Side-Chain Replacements in a Nanobody Designed Against NosL

The target is the copper chaperone NosL from Flavobacteriaceae. All structures here are predictions, and every outcome rests on a computed assessment of the interface rather than a measurement.

Target sequence: MKYTSILLISLLILGGCKIDSDPINYGSDACHYCSMTIVDKQHATEYVTDTGKAFKFDAIECMMNDLKDTNDTKIALFLVNDFENPGQLINGTKATYLISKNITSPMGGNLSAFENRAAADSVQSELQGELFTWEELKKRLTNQ

Starting nanobody: EVQLVESGGGLVQAGGSLRLSCVASGITIENHNLAWYRQPPGNERDWVATIVLRYTLYADSVKGRFTVSRDNAKNTLYLQMNSLEPEDTATYYCWDYNNRIWGQGTLVTVSS

Predicted structure:
């Protein structure tokens, strides 16, 4: 019993995790913030803590709202879907964000994310709206 | 009640074409964000195409072969599928982002 318990603990320690994304199981995973089933590949998001735990959301605004409530600075990855390439999670801190009344998002924030500014500019020219960096978006959504 | 009903699926030879329809009832889909998804046998549902106003967007695997469009007078979303390949075999679903509702699906089988 002693050696079995030590072996299990040792295996957990030796099996240290690489910090990486966890695949979103669309149609079965639930949003951590609003509890709705995650189905929308264009808007779903994820953050991963520095211990490797993933939290999944059906929208950018849900993830940002959860981050307000957790007050947790130990997040290793902020991941968003690229609106123009759904199903591929990109680095949310380097993405460009668009709020456009013409783009419907799951929780009504009308937020979408793009791999770079040029991609977002192109969509903005067609669908209107306002562009943000990650930091500008954080301030807008948490500003009081 | 809001409903989306797909039709136009069937068996087709590789290299062939099909046009899928998604007819909406209980709502008007003009200005809605709409998409096509597909579910290959034994796999998860994959995104195919999105339409927002006149803006259209396609998965890399279908780009240049598939065209999404809508006819507001008929309250219908279309997917024109050309140069079909066996890998396109799936049940195709329309999705309305505004109402968060799926259609019931239409099966497309592409034989080699």
């Amino acid at each position: 019993m002693k050696y079995t318990s030590i072996l299990l603990i040792s295996l957990l320690i030796l099996g240290g995790c690489k910090i990486d994304s966890d695949p979103i199981n669309y149609g079965s995973d639930a949003c951590h913030y609003c509890s709705m089933t995650i189905v929308d590949k264009q808007h779903a998001t994820e953050y991963v803590t520095d211990t490797g735990k993933a939290f999944k959301f059906d929208a950018i605004e849900c993830m940002m709202n959860d981050l307000k409530d957790t007050n947790d600075t130990k997040i290793a990855l902020f991941l968003v879907n690229d609106f123009e390439n759904p199903g591929q999670l990109i680095n949310g801190t380097k993405a460009t964000y668009l709020i456009s009344k013409n783009i419907t998002s799951p929780m009504g924030g009308n937020l979408s994310a793009f791999e770079n500014r040029a991609a977002a500019d192109s969509v903005q020219s067609e669908l209107q709206g306002e562009l943000f960096t990650w930091e500008e978006l954080k301030k807008r959504l948490t500003n009081q | 009640e809001v409903q989306l009903v797909e039709s136009g699926g069937g068996l087709v030879q590789a290299g062939g074409s099909l046009r899928l329809s998604c007819v909406a009832s209980g709502i008007t889909i003009e200005n809605h964000n709409l998409a096509w998804y597909r579910q290959p046998p034994g796999n998860e549902r994959d995104w195919v195409a999105t339409i927002v106003l006149r803006y259209t967007l396609y998965a890399d695997s279908v780009k240049g072969r598939f065209t999404v469009s809508r006819d507001n007078a008929k309250n219908t979303l279309y997917l024109q599928m050309n140069s079909l390949e066996p890998e396109d075999t799936a049940t195709y679903y329309c999705w309305d982002y505004n109402n968060r509702i799926w259609g019931q699906g239409t099966l497309v089988t592409v034989s080699s």

Residues are numbered sequentially along each chain, not by an antibody convention. The nanobody lies across several target loops and part of a helix. Its CDR2 meets the target's Phe83, Glu84, Asn102 and helical residues Val123, Glu126 and Leu127. CDR3 reaches the loop around Val39 and also Thr104, whose backbone bonds to Asn33 of CDR1. The framework engages the target's Lys41 and Pro86. This design is the first baseline, and each improvement takes over that role.

Design 1. The first replacement is Tyr55Ser, in CDR2. The tyrosine hydrogen-bonds to the target's Glu84 and rests against Val123, Glu126 and Leu127. Our calculations indicate that Tyr55Ser strongly disfavors complex formation, leaving no reliable binding orientation. Serine keeps a hydroxyl, but is probably too short to cover the helix or reach Glu84.

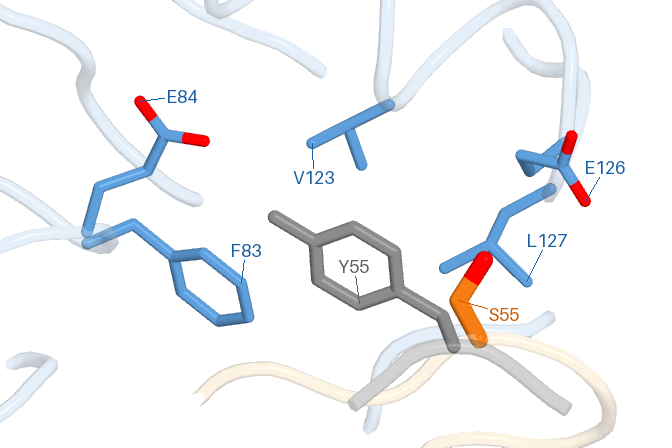
Tyr55Ser near target Glu84, Val123, Glu126 and Leu127, with the old side chain gray, the new one orange and target residues blue. In every panel, a dashed line is a polar contact in that particular model; the text counts only contacts that most of the models share.

Design 2. Val52Pro/Leu53Asp alters two CDR2 residues that both lie against the target's Asn102 and Leu127. The pair seems highly unfavorable to predicted binding, and the complex cannot be modelled with confidence. Proline may distort the loop, or aspartate may be costly to bury beside a leucine; the effects cannot be separated.

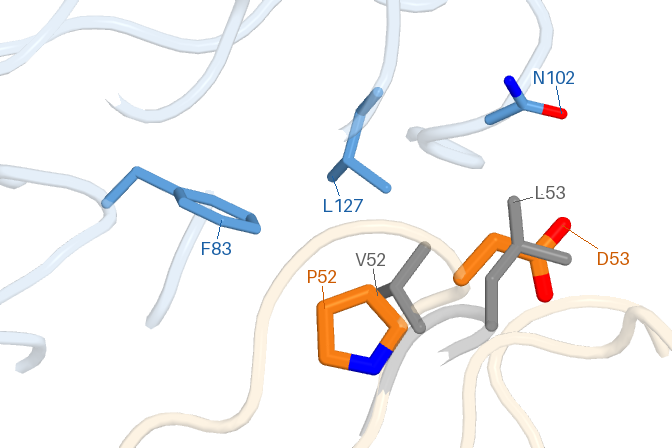
Val52Pro/Leu53Asp overlaid on the baseline pose, with target Phe83, Asn102 and Leu127.

Design 3. Val52Ala/Leu57Phe shrinks the CDR2 residue touching target Asn102 and Leu127 and enlarges the one touching Phe83 and Glu84. The computed verdict is much worse, with no dependable placement. A cavity at 52, crowding at 57, or both could be responsible.

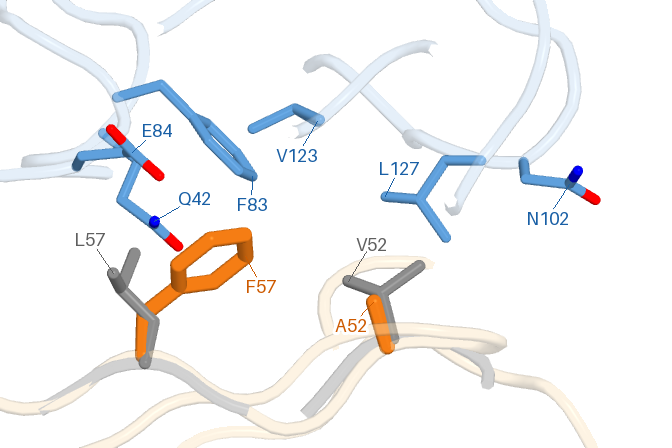
Val52Ala/Leu57Phe overlaid on the baseline pose, with target Phe83, Glu84, Asn102 and Leu127.

Design 4. Leu57Phe/Arg100His changes the same leucine along with a CDR3 arginine that lies against target Met36 and bonds to the backbone of Thr37. In this variant, predicted binding is far weaker than in the baseline, and the orientation is uncertain. Phenylalanine at 57 is shared with design 3, which casts suspicion on it without isolating it.

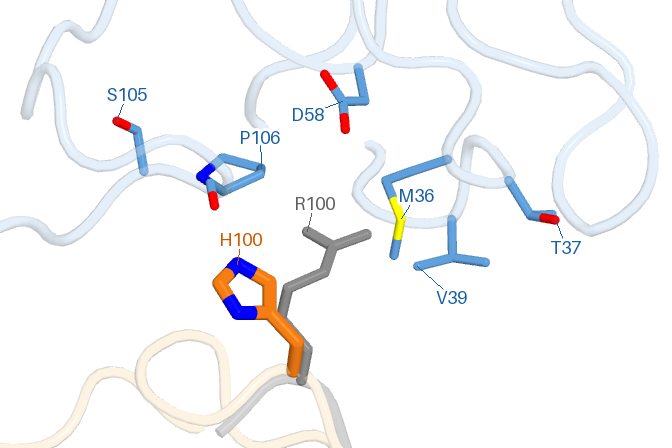
Arg100His with target Met36, Thr37 and Val39.

Design 5. Leu57Trp alone puts the largest aromatic side chain where leucine meets target Phe83 and Glu84. Introduced into the binder, it severely compromises predicted affinity, and no convincing complex emerges. The site probably lacks room for a bulky ring, a reading consistent with both phenylalanine designs.

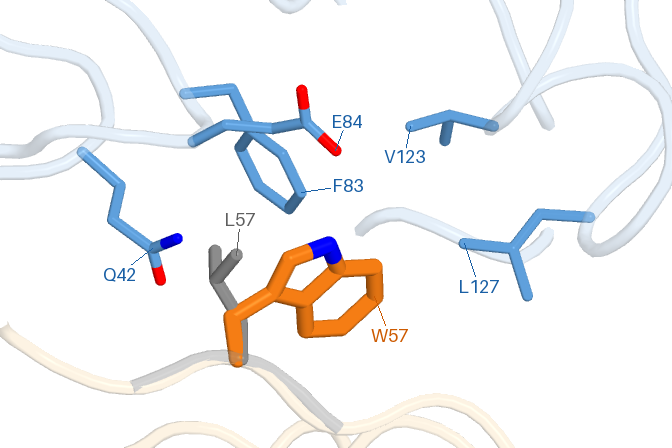
Leu57Trp overlaid on the baseline pose, with target Gln42, Phe83 and Glu84.

Design 6. Tyr97Asp replaces a CDR3 tyrosine that contacts target Asp40 and Thr104 and hydrogen-bonds to Gln42. Incorporating it is expected to reduce affinity sharply; the nanobody has no well-defined position. Losing the ring and placing a negative charge near Asp40 are both plausible causes.

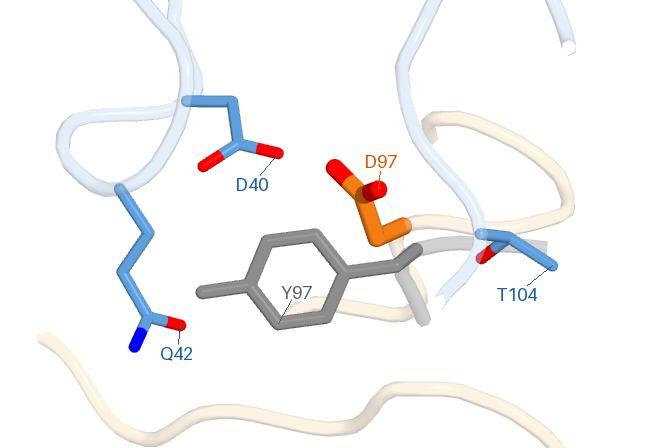
Tyr97Asp with target Asp40, Gln42 and Thr104.

Design 7. Thr50Gln/Arg100Asp changes a CDR2 threonine that touches and hydrogen-bonds to target Gln42, and the arginine beside Met36 and Thr37. Our calculations indicate that the pair disfavors complex formation. Gln50 keeps the hydrogen bond but not the packing, and Asp100 makes no lasting contact. The binder's Trp95 gains contact with Asp40, but its Asn33 loosens from Asn102 and Thr104, and its Tyr37 loses a backbone bond to Lys41. These scattered losses suggest a shift in seating, which either replacement might cause.

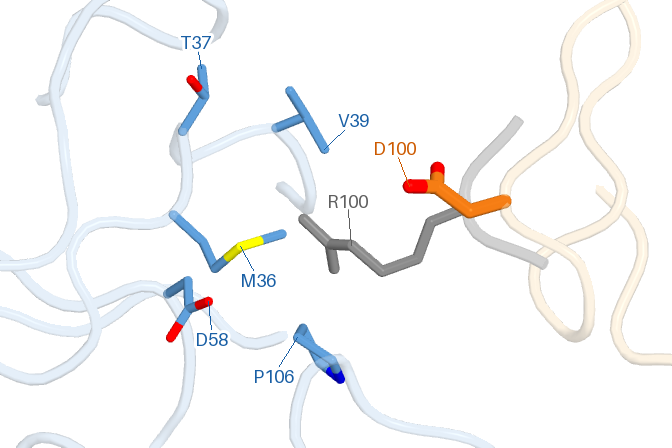
Arg100Asp with target Met36, Thr37 and Asp58.

Design 8. Leu53Ile exchanges the leucine against target Asn102 and Leu127 for its isomer. It seems very unfavorable to modelled binding, and no trustworthy arrangement is found. Since size and hydrophobicity are preserved, shape is the likely issue: isoleucine branches closer to the backbone.

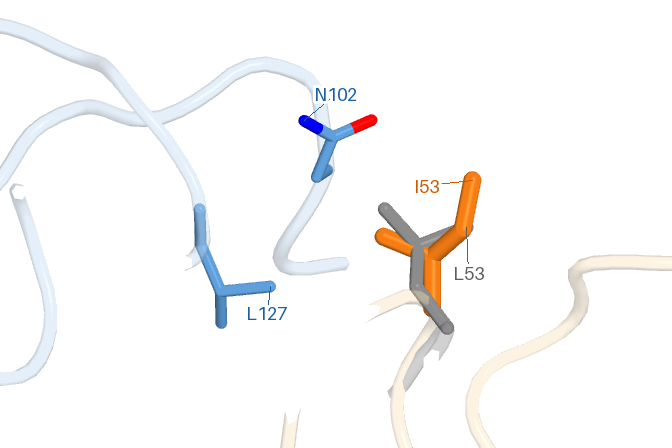
Leu53Ile overlaid on the baseline pose, with target Asn102 and Leu127.

Design 9. Arg54Ser/Tyr97Trp combines a CDR2 position that only grazes target Glu126 with the tyrosine beside Asp40, Gln42 and Thr104. The predicted verdict is worse. Ser54 also grazes Glu126, while Trp97 retains the packing but loses the bond to Gln42. Hydrogen bonds from the binder's Asn33 to Asn102, and from its Tyr37 and Arg45 to Lys41, also disappear. The larger ring may displace the nanobody, although it is not tested alone.

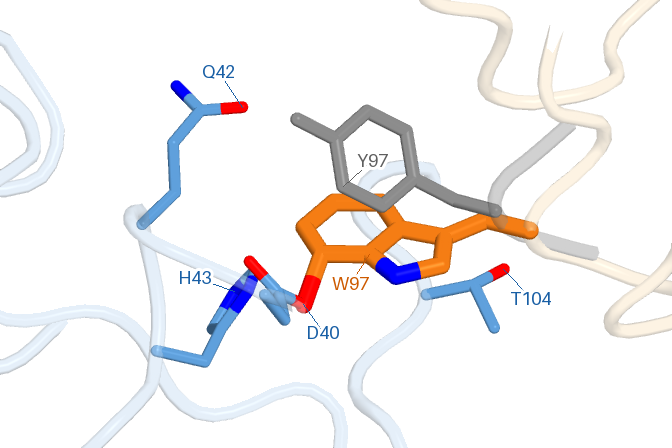
Tyr97Trp with target Asp40, Gln42 and Thr104.

Design 10. Leu57Gly removes the side chain that meets target Phe83 and Glu84. In this variant, computed binding is far weaker than in the baseline, with no settled orientation. Simply making room is evidently not enough; glycine may leave a gap or make the backbone too flexible.

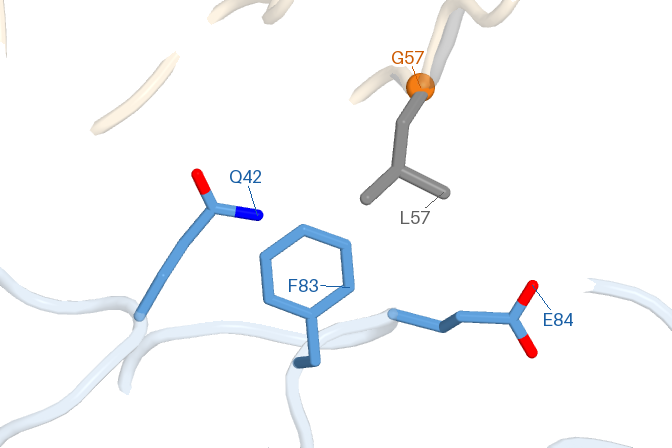
Leu57Gly overlaid on the baseline pose, with target Gln42, Phe83 and Glu84.

Design 11. Leu53Val shortens the side chain against target Asn102 and Leu127. It greatly compromises predicted affinity, again without a credible complex. Valine shares isoleucine's branching next to the backbone, supporting the inference that this site prefers leucine's shape.

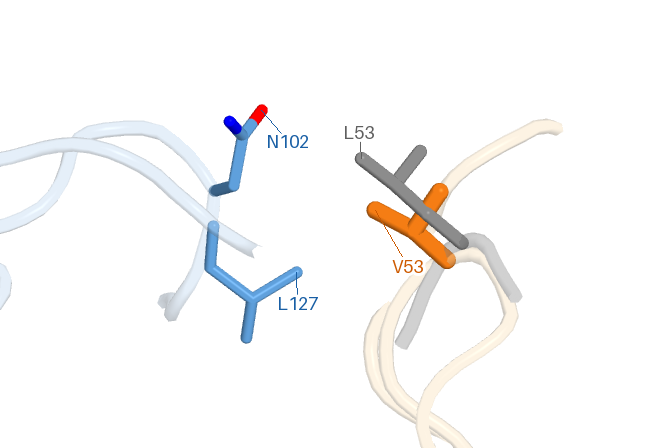
Leu53Val with target Asn102 and Leu127.

Design 12. Asn99Ser/Arg100Gln changes a CDR3 asparagine with no persistent target contact and the arginine beside Met36 and Thr37. Incorporating the pair is expected to boost affinity, and it enters the baseline. Ser99 remains out of contact, and Gln100 only brushes Met36 and Pro106. The contacts do not explain the gain, but the arginine's bond to Thr37 appears dispensable.

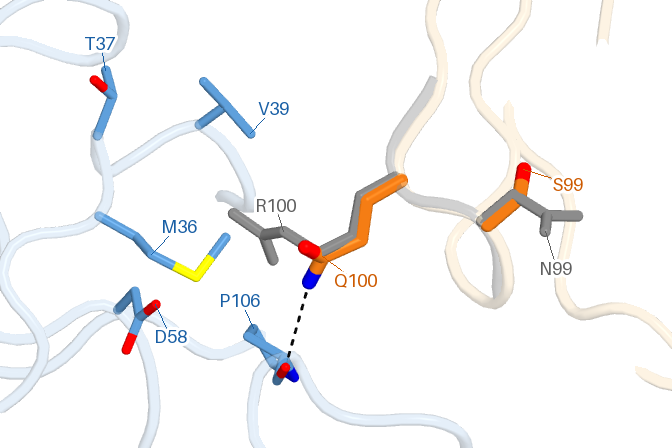
Asn99Ser/Arg100Gln with target Met36, Thr37 and Pro106.

Design 13. Val52Ile adds one carbon to the side chain against target Asn102 and Leu127. Our calculations indicate that it favors complex formation, so it too is carried forward. Isoleucine touches the same residues and probably fills the space more completely, whereas proline and alanine, tried only in pairs, offer less reach.

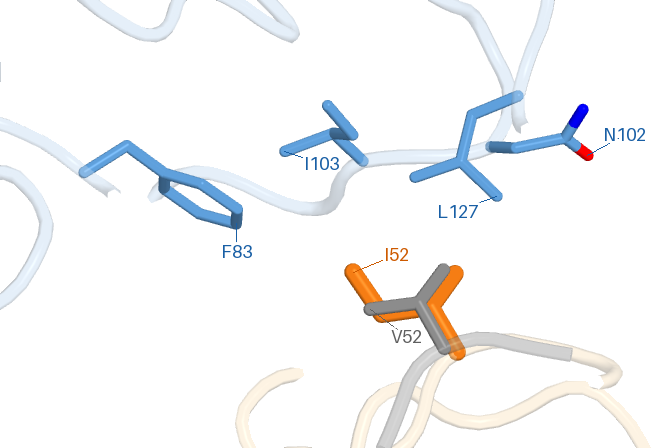
Val52Ile with target Phe83, Asn102 and Leu127.

Design 14. Trp95Leu replaces the CDR3 ring that rests on target Val39. It seems inconsequential for predicted binding, and the baseline keeps tryptophan. Leu95 has no sustained contact, while the binder's Ile52 gains Phe83 and its Gln100 settles against Pro106. Either the Val39 contact contributes little or these gains offset its loss.

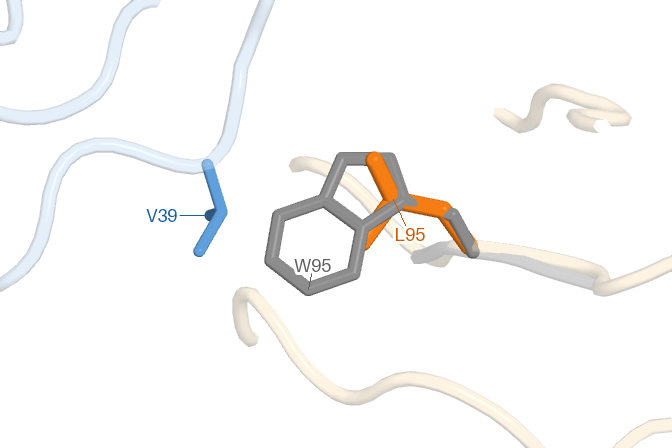
Trp95Leu with target Val39.

Design 15. Arg54Ser/Leu57Ser changes an arginine that now has no steady target contact and the leucine against Phe83 and Glu84. The computed verdict is better, and both replacements are kept. Ser54 grazes Glu126, and Ser57 grazes Glu84. The binder's Trp47 now also lies against Glu84 and Asn85, and its Ile52 against Phe83. These gains come despite losing the salt bridge from binder Asp46 to Lys41 and the hydrogen bonds from Thr50 and Tyr97 to Gln42. Serine at 57 may let its neighbors approach the target without glycine's flexibility. However, the baseline has changed since design 10, and neither serine is tested alone; Arg54Ser also appears in the less favorable design 9.

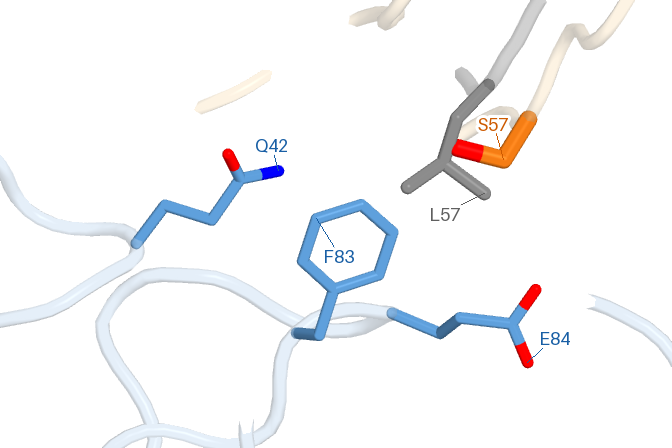
Leu57Ser with target Gln42, Phe83 and Glu84.

Design 15 is the best overall, carrying Val52Ile/Arg54Ser/Leu57Ser/Asn99Ser/Arg100Gln. Its interface is confidently modelled, and its predicted binding is far better than that of the starting design.

Final nanobody: EVQLVESGGGLVQAGGSLRLSCVASGITIENHNLAWYRQPPGNERDWVATIILSYTSYADSVKGRFTVSRDNAKNTLYLQMNSLEPEDTATYYCWDYNSQIWGQGTLVTVSS

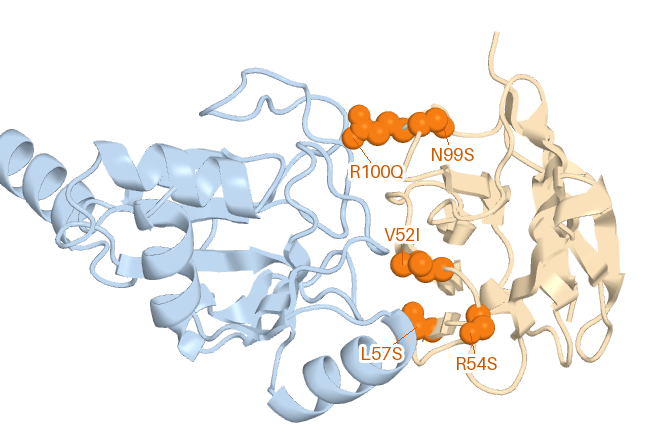
The final complex, with the target pale blue, the binder pale orange and side chains that differ from the start as orange spheres.

Against NosL, the predictions favor a closely fitted CDR2: tyrosine at 55 to cover the helix and bond to Glu84, isoleucine at 52 against Phe83 and Leu127, and leucine at 53 against Asn102. They also favor tyrosine at 97 beside Asp40 and Gln42. Binder Asn33, Trp47 and Asn98 support the modelled interface but are untested. Serines at 54, 57 and 99 and glutamine at 100 are favored as the pairs tried, while 95 tolerates leucine. The predictions argue against serine at 55, isoleucine or valine at 53, aspartate at 97, and tryptophan or glycine at 57, with weaker evidence against phenylalanine at 57 and tryptophan at 97.